Mutating a nanobody against an Imm1 family immunity protein

The target was an Imm1 family immunity protein from Umezawaea, or possibly one domain of it.

Target sequence: MVALNAWYGDELISLHGADDLNVLLDRMTREHAGAQAPPLLQISRRERGSWAILHIGLNHDRGVVGHTDKSGAVLSTDGTAPTGPQLTYDHRGEPHPMPSNAEVPAANVRQAAHDFLQANGARPTCVRWQVTVSPAD

Starting nanobody, numbered sequentially along the chain: EVQLVESGGGLVQTGDSLRLSCAASGSTIRFSHIAWFRQAPGKQRELVARVIASSKAYYADFAKVRFTISRDTAKQTVYLQMSSLRPEDTAVYYCAVVYRMRLYWGQGTQVTVSS

The two are predicted to dock like this:
Amino acid sequence: MVALNAWYGDELISLHGADDLNVLLDRMTREHAGAQAPPLLQISRRERGSWAILHIGLNHDRGVVGHTDKSGAVLSTDGTAPTGPQLTYDHRGEPHPMPSNAEVPAANVRQAAHDFLQANGARPTCVRWQVTVSPAD
Amino acid sequence: EVQLVESGGGLVQTGDSLRLSCAASGSTIRFSHIAWFRQAPGKQRELVARVIASSKAYYADFAKVRFTISRDTAKQTVYLQMSSLRPEDTAVYYCAVVYRMRLYWGQGTQVTVSS
Repeated sequence: MVALNAWYGDELISLHGADDLNVLLDRMTREHAGAQAPPLLQISRRERGSWAILHIGLNHDRGVVGHTDKSGAVLSTDGTAPTGPQLTYDHRGEPHPMPSNAEVPAANVRQAAHDFLQANGARPTCVRWQVTVSPAD
Repeated sequence: EVQLVESGGGLVQTGDSLRLSCAASGSTIRFSHIAWFRQAPGKQRELVARVIASSKAYYADFAKVRFTISRDTAKQTVYLQMSSLRPEDTAVYYCAVVYRMRLYWGQGTQVTVSS
């Protein structure tokens, strides 16, 4: 059963389970090692009844994850104040600024993707979240 | 920024059709996720229909046969065509889009279906 749709840039990829997800996450890490602005992968459930979206960015041993549903959008946080320079990820060719505290260990980002798959799009609990407000550019 | 304005709601009779519109303002915007939700009095907001990027549309069971989501990219407008309306379709209908990882809502348009 195909469980997720993933948008990697403009490429639509069907993910049939955890193995496919790992292959895609590994590919993303490999293809963009050292990139100025690592890409944001966009993942949604294919099954009906769910309107939730997970965004994944990986940057070496760190990354970001965003969860959007009808209640709003949240972004990962390491729990500290966002006092550093903004981070930048590439969302389908457009730079997407992130607060400096959005990056968490890549292992946690990968786990969030798997939890999203297994929990039918529910917000993963393995990551701390901050509320996403209007982008302050 | 993105602003959404719904229109096309109103009072209609059972069996009537309505087309809801959701106009987006801003420069060129590529919507990656477009959805219609509705909220009846005393109920939670529920998904009616969605389109994610170039994928096929998804519809809730109650909407699958009677409603159609579409878009006109030249006008930056999203539509919900509703047919065979019933009193249980009475709700405020909201357009929602995801742009740059942010969720934007319109203010909603009231649809009231009388017996």

All structures and binding outcomes here came from computation, and none was measured.

1. The first design carried M101L in CDR3, where the binder's Met101 lay against target Leu40, His55 and Met98. Relative to the starting nanobody, predicted binding deteriorated, and the mutation was dropped. The variant could not be placed reliably on the target, so there were no new contacts to inspect. Leucine is branched and less flexible than methionine, and may have fitted less easily in this background.

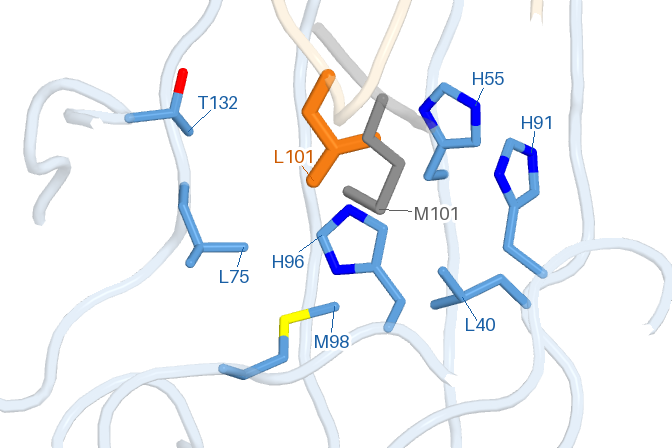
M101L near target Leu40, His55 and Met98, with the old side chain in gray, the new one in orange and target residues in blue. In every panel, a dashed line is a polar contact in that particular model; the text goes by what most predictions agree on, which may be fewer bonds.

2. I52L and M101K changed the binder's Ile52 in CDR2, which rested on target Trp7, and Met101 on its patch of target Leu40, His55 and Met98. With this pair, the binder was expected to bind far less tightly, so the starting nanobody remained the current lead. Again no dependable complex emerged. Putting a lysine's charge into a largely nonpolar site was a plausible cost, though it could not be separated from the change at 52.

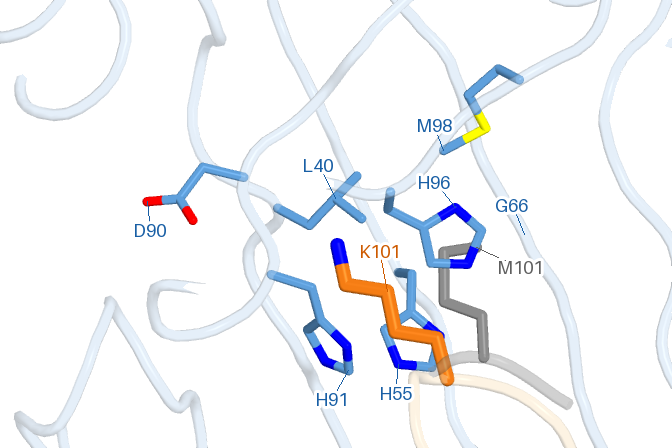
M101K, with the variant overlaid on the earlier design's pose, near target Leu40, His55, His96 and Met98.

3. S32Y altered a CDR1 serine with no persistent target contact, while A53L enlarged a CDR2 alanine that sat against target Trp7. The predicted outlook for binding was positive, and this design became the current lead. Its Tyr32 reached target Arg92, and its Leu53 kept the contact with Trp7. Elsewhere, binder Ala96 met target Trp51, while CDR3 lost its packing against target Leu40 and Val133. The larger side chains probably covered more of the target's surface, but neither was tested alone.

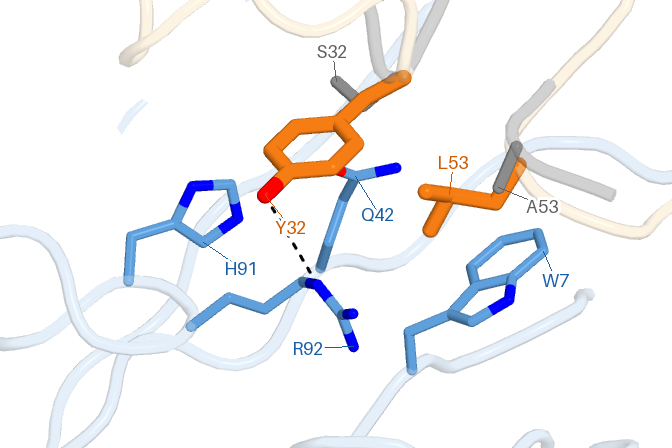
A53L and S32Y beside target Trp7, Gln42, His91 and Arg92.

4. M101L was made in this new background, where binder Met101 touched target His55, His96 and Met98. Compared with the current lead, the computed outcome was negative for binding, and methionine stayed. The leucine held on to target His55 and His96 but lost Met98, suggesting that its shorter reach mattered in this design.

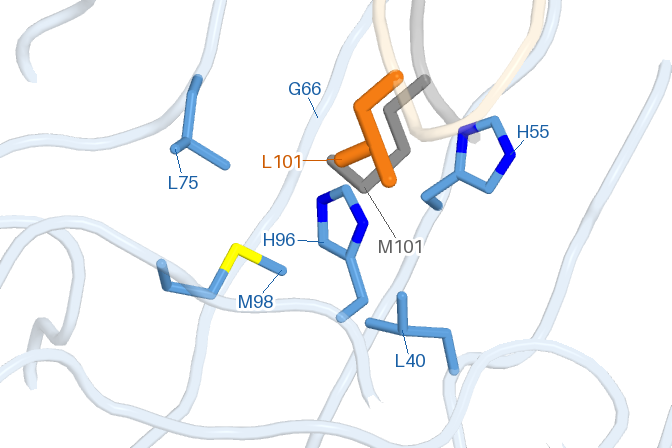
M101L among target Leu40, His55, His96 and Met98.

5. Y32V, Y58A and V97A came together. Binder Tyr32 leaned on target Arg92; Tyr58 in CDR2 covered target Arg48 and Gly49, hydrogen bonding to the latter's backbone; and Val97 in CDR3 only grazed target Trp51. Predicted binding was essentially unchanged, and the current lead was kept. The new valine merely brushed target Gln42 and Arg92, neither alanine made a lasting contact, and framework Leu47 picked up target Ser50. Both tyrosines therefore seemed dispensable, unless opposing effects had cancelled.

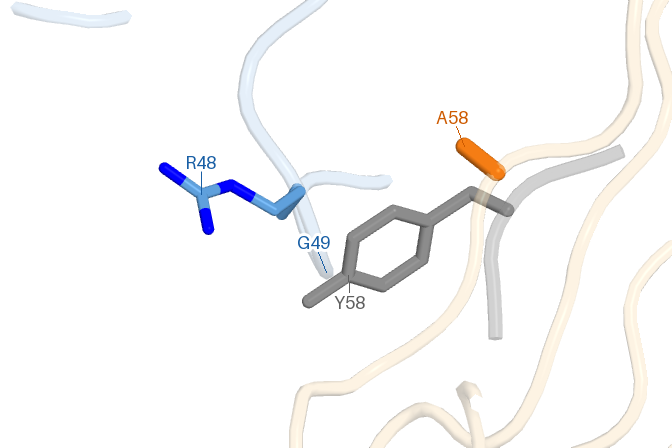
Y58A next to target Arg48 and Gly49.

6. The next design combined R30S, R50F and M101E. Arg30 in CDR1 formed a salt bridge with target Glu94, close to the like charge of target Arg92. Arg50 in CDR2 lay on target Trp51 and hydrogen bonded to the backbone of target Arg45, while binder Met101 touched target His55, His96 and Met98. With these mutations, the binder was expected to bind much more weakly, and none was retained. No trustworthy placement was found. Burying a carboxylate at 101 or removing the arginine's hydrogen bond at 50 could each have been costly, but the blame could not be divided among the three mutations.

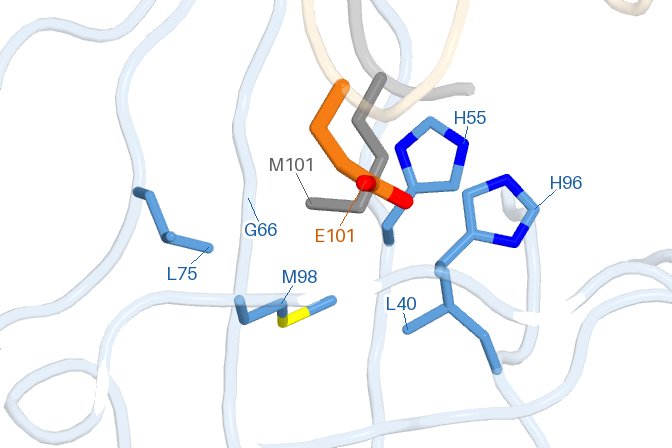
M101E with target Leu40, His55, His96 and Met98.

7. H33N changed a single CDR1 residue, a histidine that hydrogen bonded to target Gln42 and pressed against both it and Ile53. The modelled binding outlook was strongly positive, making this the current lead. Binder Asn33 preserved the hydrogen bond and the Ile53 contact without packing against Gln42. Binder Ile52 now reached target Ile53, and binder Leu53 reached target Gln42; farther off, CDR3 regained target Val133 and let go of Lys70. The smaller amide probably satisfied the same polar partner while letting CDR2 settle closer.

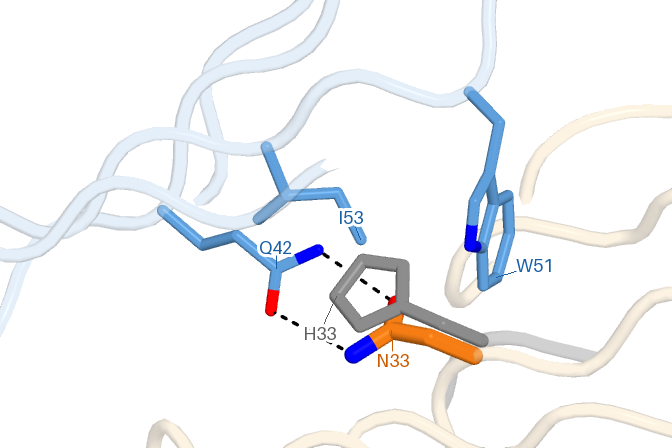
H33N beside target Gln42, Trp51 and Ile53.

8. M101L and R102Q altered neighbours in CDR3. Binder Met101 contacted target Leu40, His55 and Met98, and binder Arg102 ran along target Val133 and Ser134, hydrogen bonding to the Val133 backbone. Against the current lead, the computed result was about flat, and the pair was not adopted. The leucine kept His55 and made a backbone hydrogen bond to target Thr132, while the glutamine bonded to both Val133 and Ser134. Binder Arg100, however, lost its backbone bond to target His96, so gains and losses may have balanced.

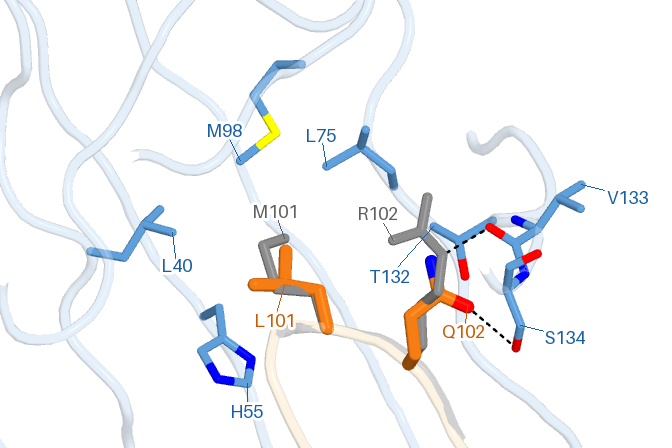
M101L and R102Q near target His55, Thr132, Val133 and Ser134.

9. R30N, S55G and Y58K replaced the binder's Arg30, paired with target Glu94; its CDR2 Ser55, resting on target Trp7; and its Tyr58, lying over target Arg48 and Gly49. Predicted binding deteriorated relative to the current lead, which was retained. The asparagine only skimmed target Arg92, the lysine scarcely reached target Arg46 and Glu47, and the glycine had no consistent partner. Despite new contacts elsewhere, binder Ile52 also left Trp7, and binder Tyr32 left target His91 and Arg92. A looser hold around Trp7 was one plausible cause.

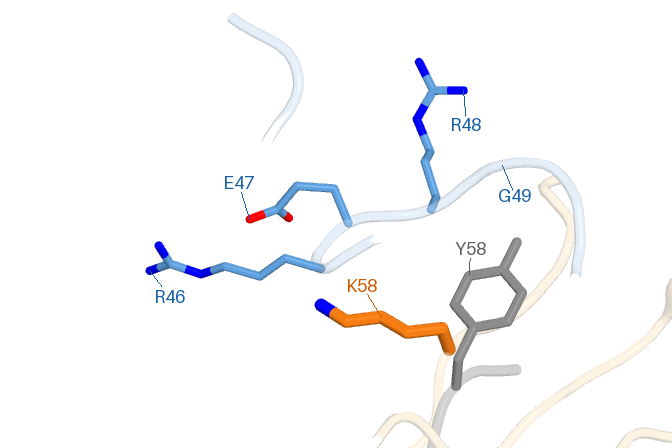
Y58K alongside target Arg46, Glu47, Arg48 and Gly49.

10. S54Y and S55N changed two CDR2 serines at target Trp7, the first hydrogen bonded to it and the second packed against it. With both mutations, the binder was expected to bind less tightly, so the serines stayed. The tyrosine lay against Trp7 without the hydrogen bond, and the asparagine made no stable contact. Among other shifts, binder Arg30 lost its salt bridge and binder Ile52 left target Ser44. This turn may have been too snug for the larger pair.

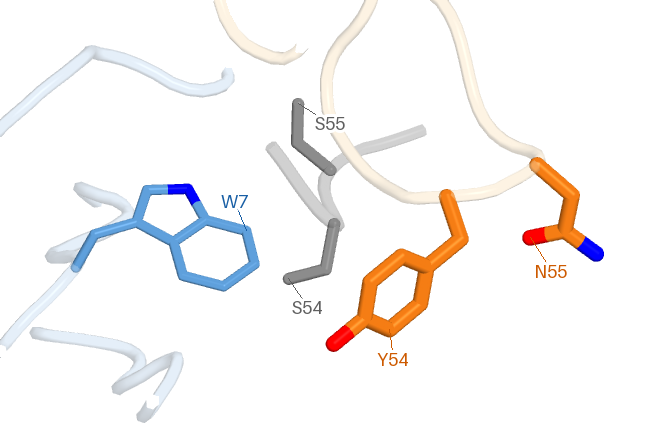
S54Y and S55N at target Trp7, with the earlier binder overlaid on the new pose.

11. M101L was next tried alone in the current lead, whose Met101 touched target Leu40, His55 and Met98. The predicted outlook was roughly neutral, and the mutation was not carried forward. The leucine packed only against His55, so the contacts did not explain why it was now tolerated. This background differed from that of design 4 only by H33N, suggesting that a better seated binder depended less on the methionine.

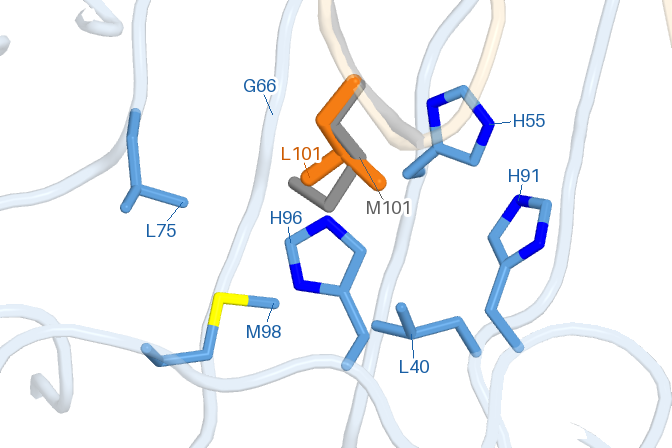
M101L near target Leu40, His55, His91 and Met98.

12. S54D, V98T and R100Q were combined. Binder Ser54 hydrogen bonded to target Trp7, and Val98 in CDR3 sat among target Trp51, Ile53 and Thr68. Binder Arg100 lay against target His91 and His96, with hydrogen bonds to the target's Pro95 backbone and from its own backbone to His96. The computed outcome was about level with the current lead, which stayed in place. Aspartate kept the bond to Trp7, threonine retained Trp51 and Thr68 but lost Ile53, and glutamine preserved the bonds to Pro95 and His96. Each replacement apparently did enough of the original's job.

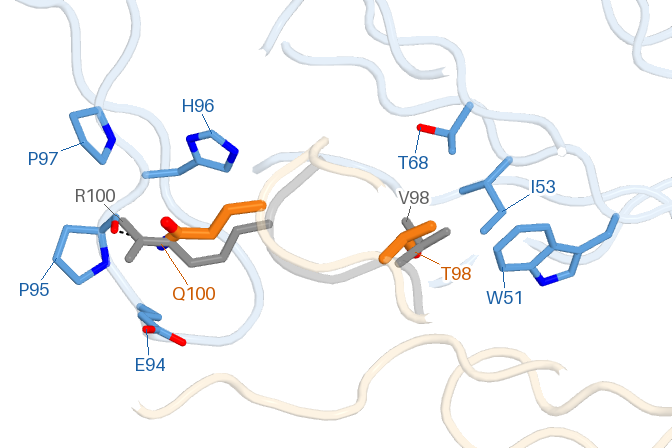
R100Q and V98T with target Trp51, Ile53, Thr68, Pro95 and His96.

13. N33I replaced the binder asparagine that hydrogen bonded to target Gln42 and touched target Ile53. Relative to the current lead, predicted binding deteriorated sharply, and asparagine was kept. Isoleucine packed against both target residues but could not supply the hydrogen bond. Nearby, binder Arg30 lost target Glu94, and binder Tyr32 lost target His91 and Arg92. A branched, nonpolar side chain probably left Gln42 unsatisfied and disturbed the seating of CDR1.

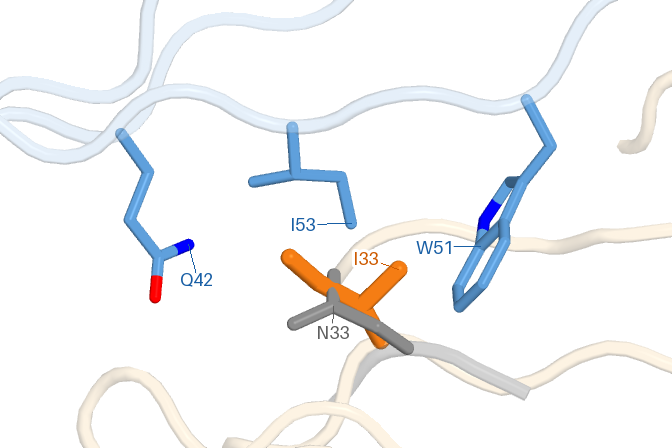
N33I beside target Gln42, Trp51 and Ile53.

14. I34A, Y58K and M101L put a mutation in each CDR. Binder Ile34 only grazed target Trp51, binder Tyr58 covered target Arg48 and Gly49, and binder Met101 met target Leu40, His55 and Met98. With these mutations, the binder was expected to bind more tightly, and it became the current lead. The alanine still just brushed Trp51, the lysine hardly reached target Arg46 and Arg48, and the leucine kept His55 while its backbone bonded to target Thr132. Framework Leu47 gained target Ser50, and binder Arg30 lost its salt bridge. The contacts gave no clear explanation: the Thr132 bond had appeared without benefit in design 8, Y58K had been part of the setback in design 9, and I34A was never isolated.

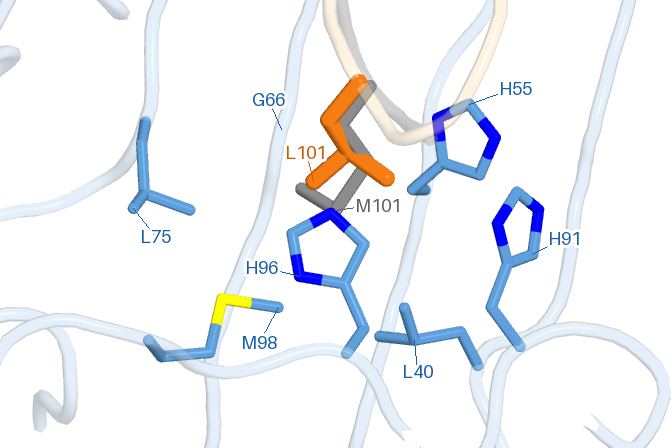
M101L among target Leu40, His55, Leu75 and Met98.

15. S55G and R102Q changed binder Ser55, on target Trp7, and binder Arg102, which bonded to the target's Val133 backbone and lay along its Ser134 and Pro135. The modelled outlook was strongly negative, and neither mutation was kept. The complex was too uncertain for contacts to be read. Because R102Q had been tolerated in design 8 and S55G had also featured in design 9, suspicion fell more on the glycine, which may have loosened the CDR2 turn.

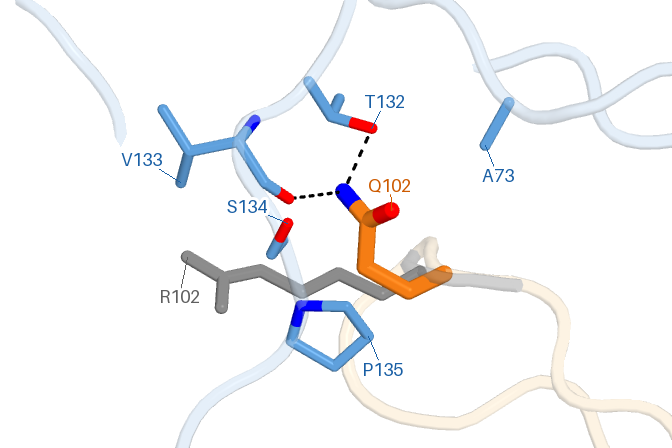
R102Q near target Thr132, Val133, Ser134 and Pro135.

16. N33H, S54V and R100K altered binder Asn33, bonded to target Gln42; binder Ser54, bonded to target Trp7; and binder Arg100, which formed a salt bridge with target Glu94 and hydrogen bonds with Pro95 and His96. The computed outcome was far worse than for the current lead, and the design was set aside. It gave no reliable binding geometry. Restoring histidine presumably undid the benefit seen in design 7, and valine's side chain could not hydrogen bond to Trp7, but the individual effects were unresolved.

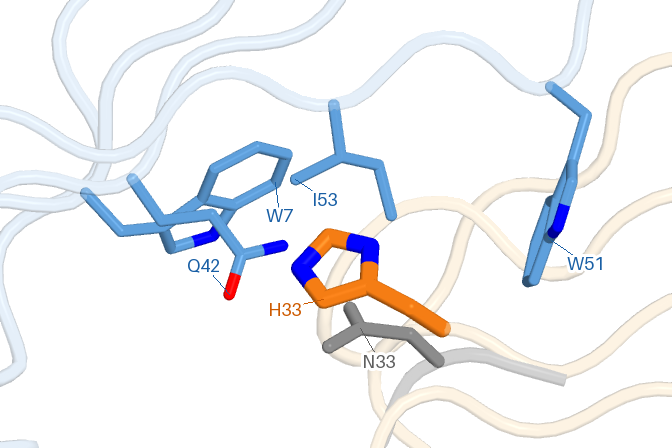
N33H, with the variant overlaid on the earlier design's pose, near target Trp7, Gln42, Trp51 and Ile53.

The best overall was design 14, which carried S32Y, H33N, I34A, A53L, Y58K and M101L. It was predicted to bind far better than the starting nanobody, with a confidently modelled interface.

Final sequence: EVQLVESGGGLVQTGDSLRLSCAASGSTIRFYNAAWFRQAPGKQRELVARVILSSKAKYADFAKVRFTISRDTAKQTVYLQMSSLRPEDTAVYYCAVVYRLRLYWGQGTQVTVSS

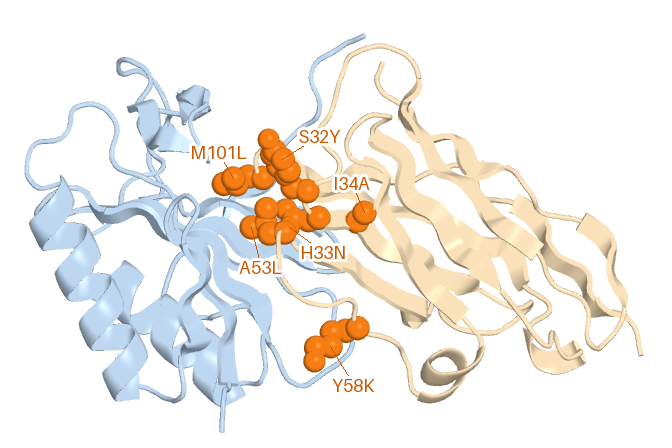
The whole final complex, with the target in pale blue, the binder in pale orange and side chains that differ from the start as orange spheres.

The predictions most clearly favored a compact polar side chain at binder position 33, facing target Gln42: asparagine far outdid both histidine and isoleucine. Around target Trp7, they favored nonpolar Ile52 and Leu53 in the binder, a small hydrogen bonding residue at 54 (serine or aspartate) and serine at 55, although that evidence came from combined mutations. Target Trp51 was enclosed by binder Ala35, Phe37, Arg50, Ile52 and Val98, while framework Phe37, Arg45 and Trp105 held target Lys70. Several of these positions were never varied.

In CDR3, the predictions accepted arginine or glutamine at 100, bonding to target Pro95 and His96, and methionine or leucine at 101 against target His55, with leucine tolerated only once the binder had Asn33. Arginine was the safer choice at 102, along target Val133 to Pro135. Binder positions 32 and 58 appeared more forgiving. The changes to avoid, judging by the designs predicted to bind worse, were a bulkier or nonpolar residue at 33 and, less certainly, a charge at 101, phenylalanine at 50, tyrosine or valine at 54, and loss of the serine at 55.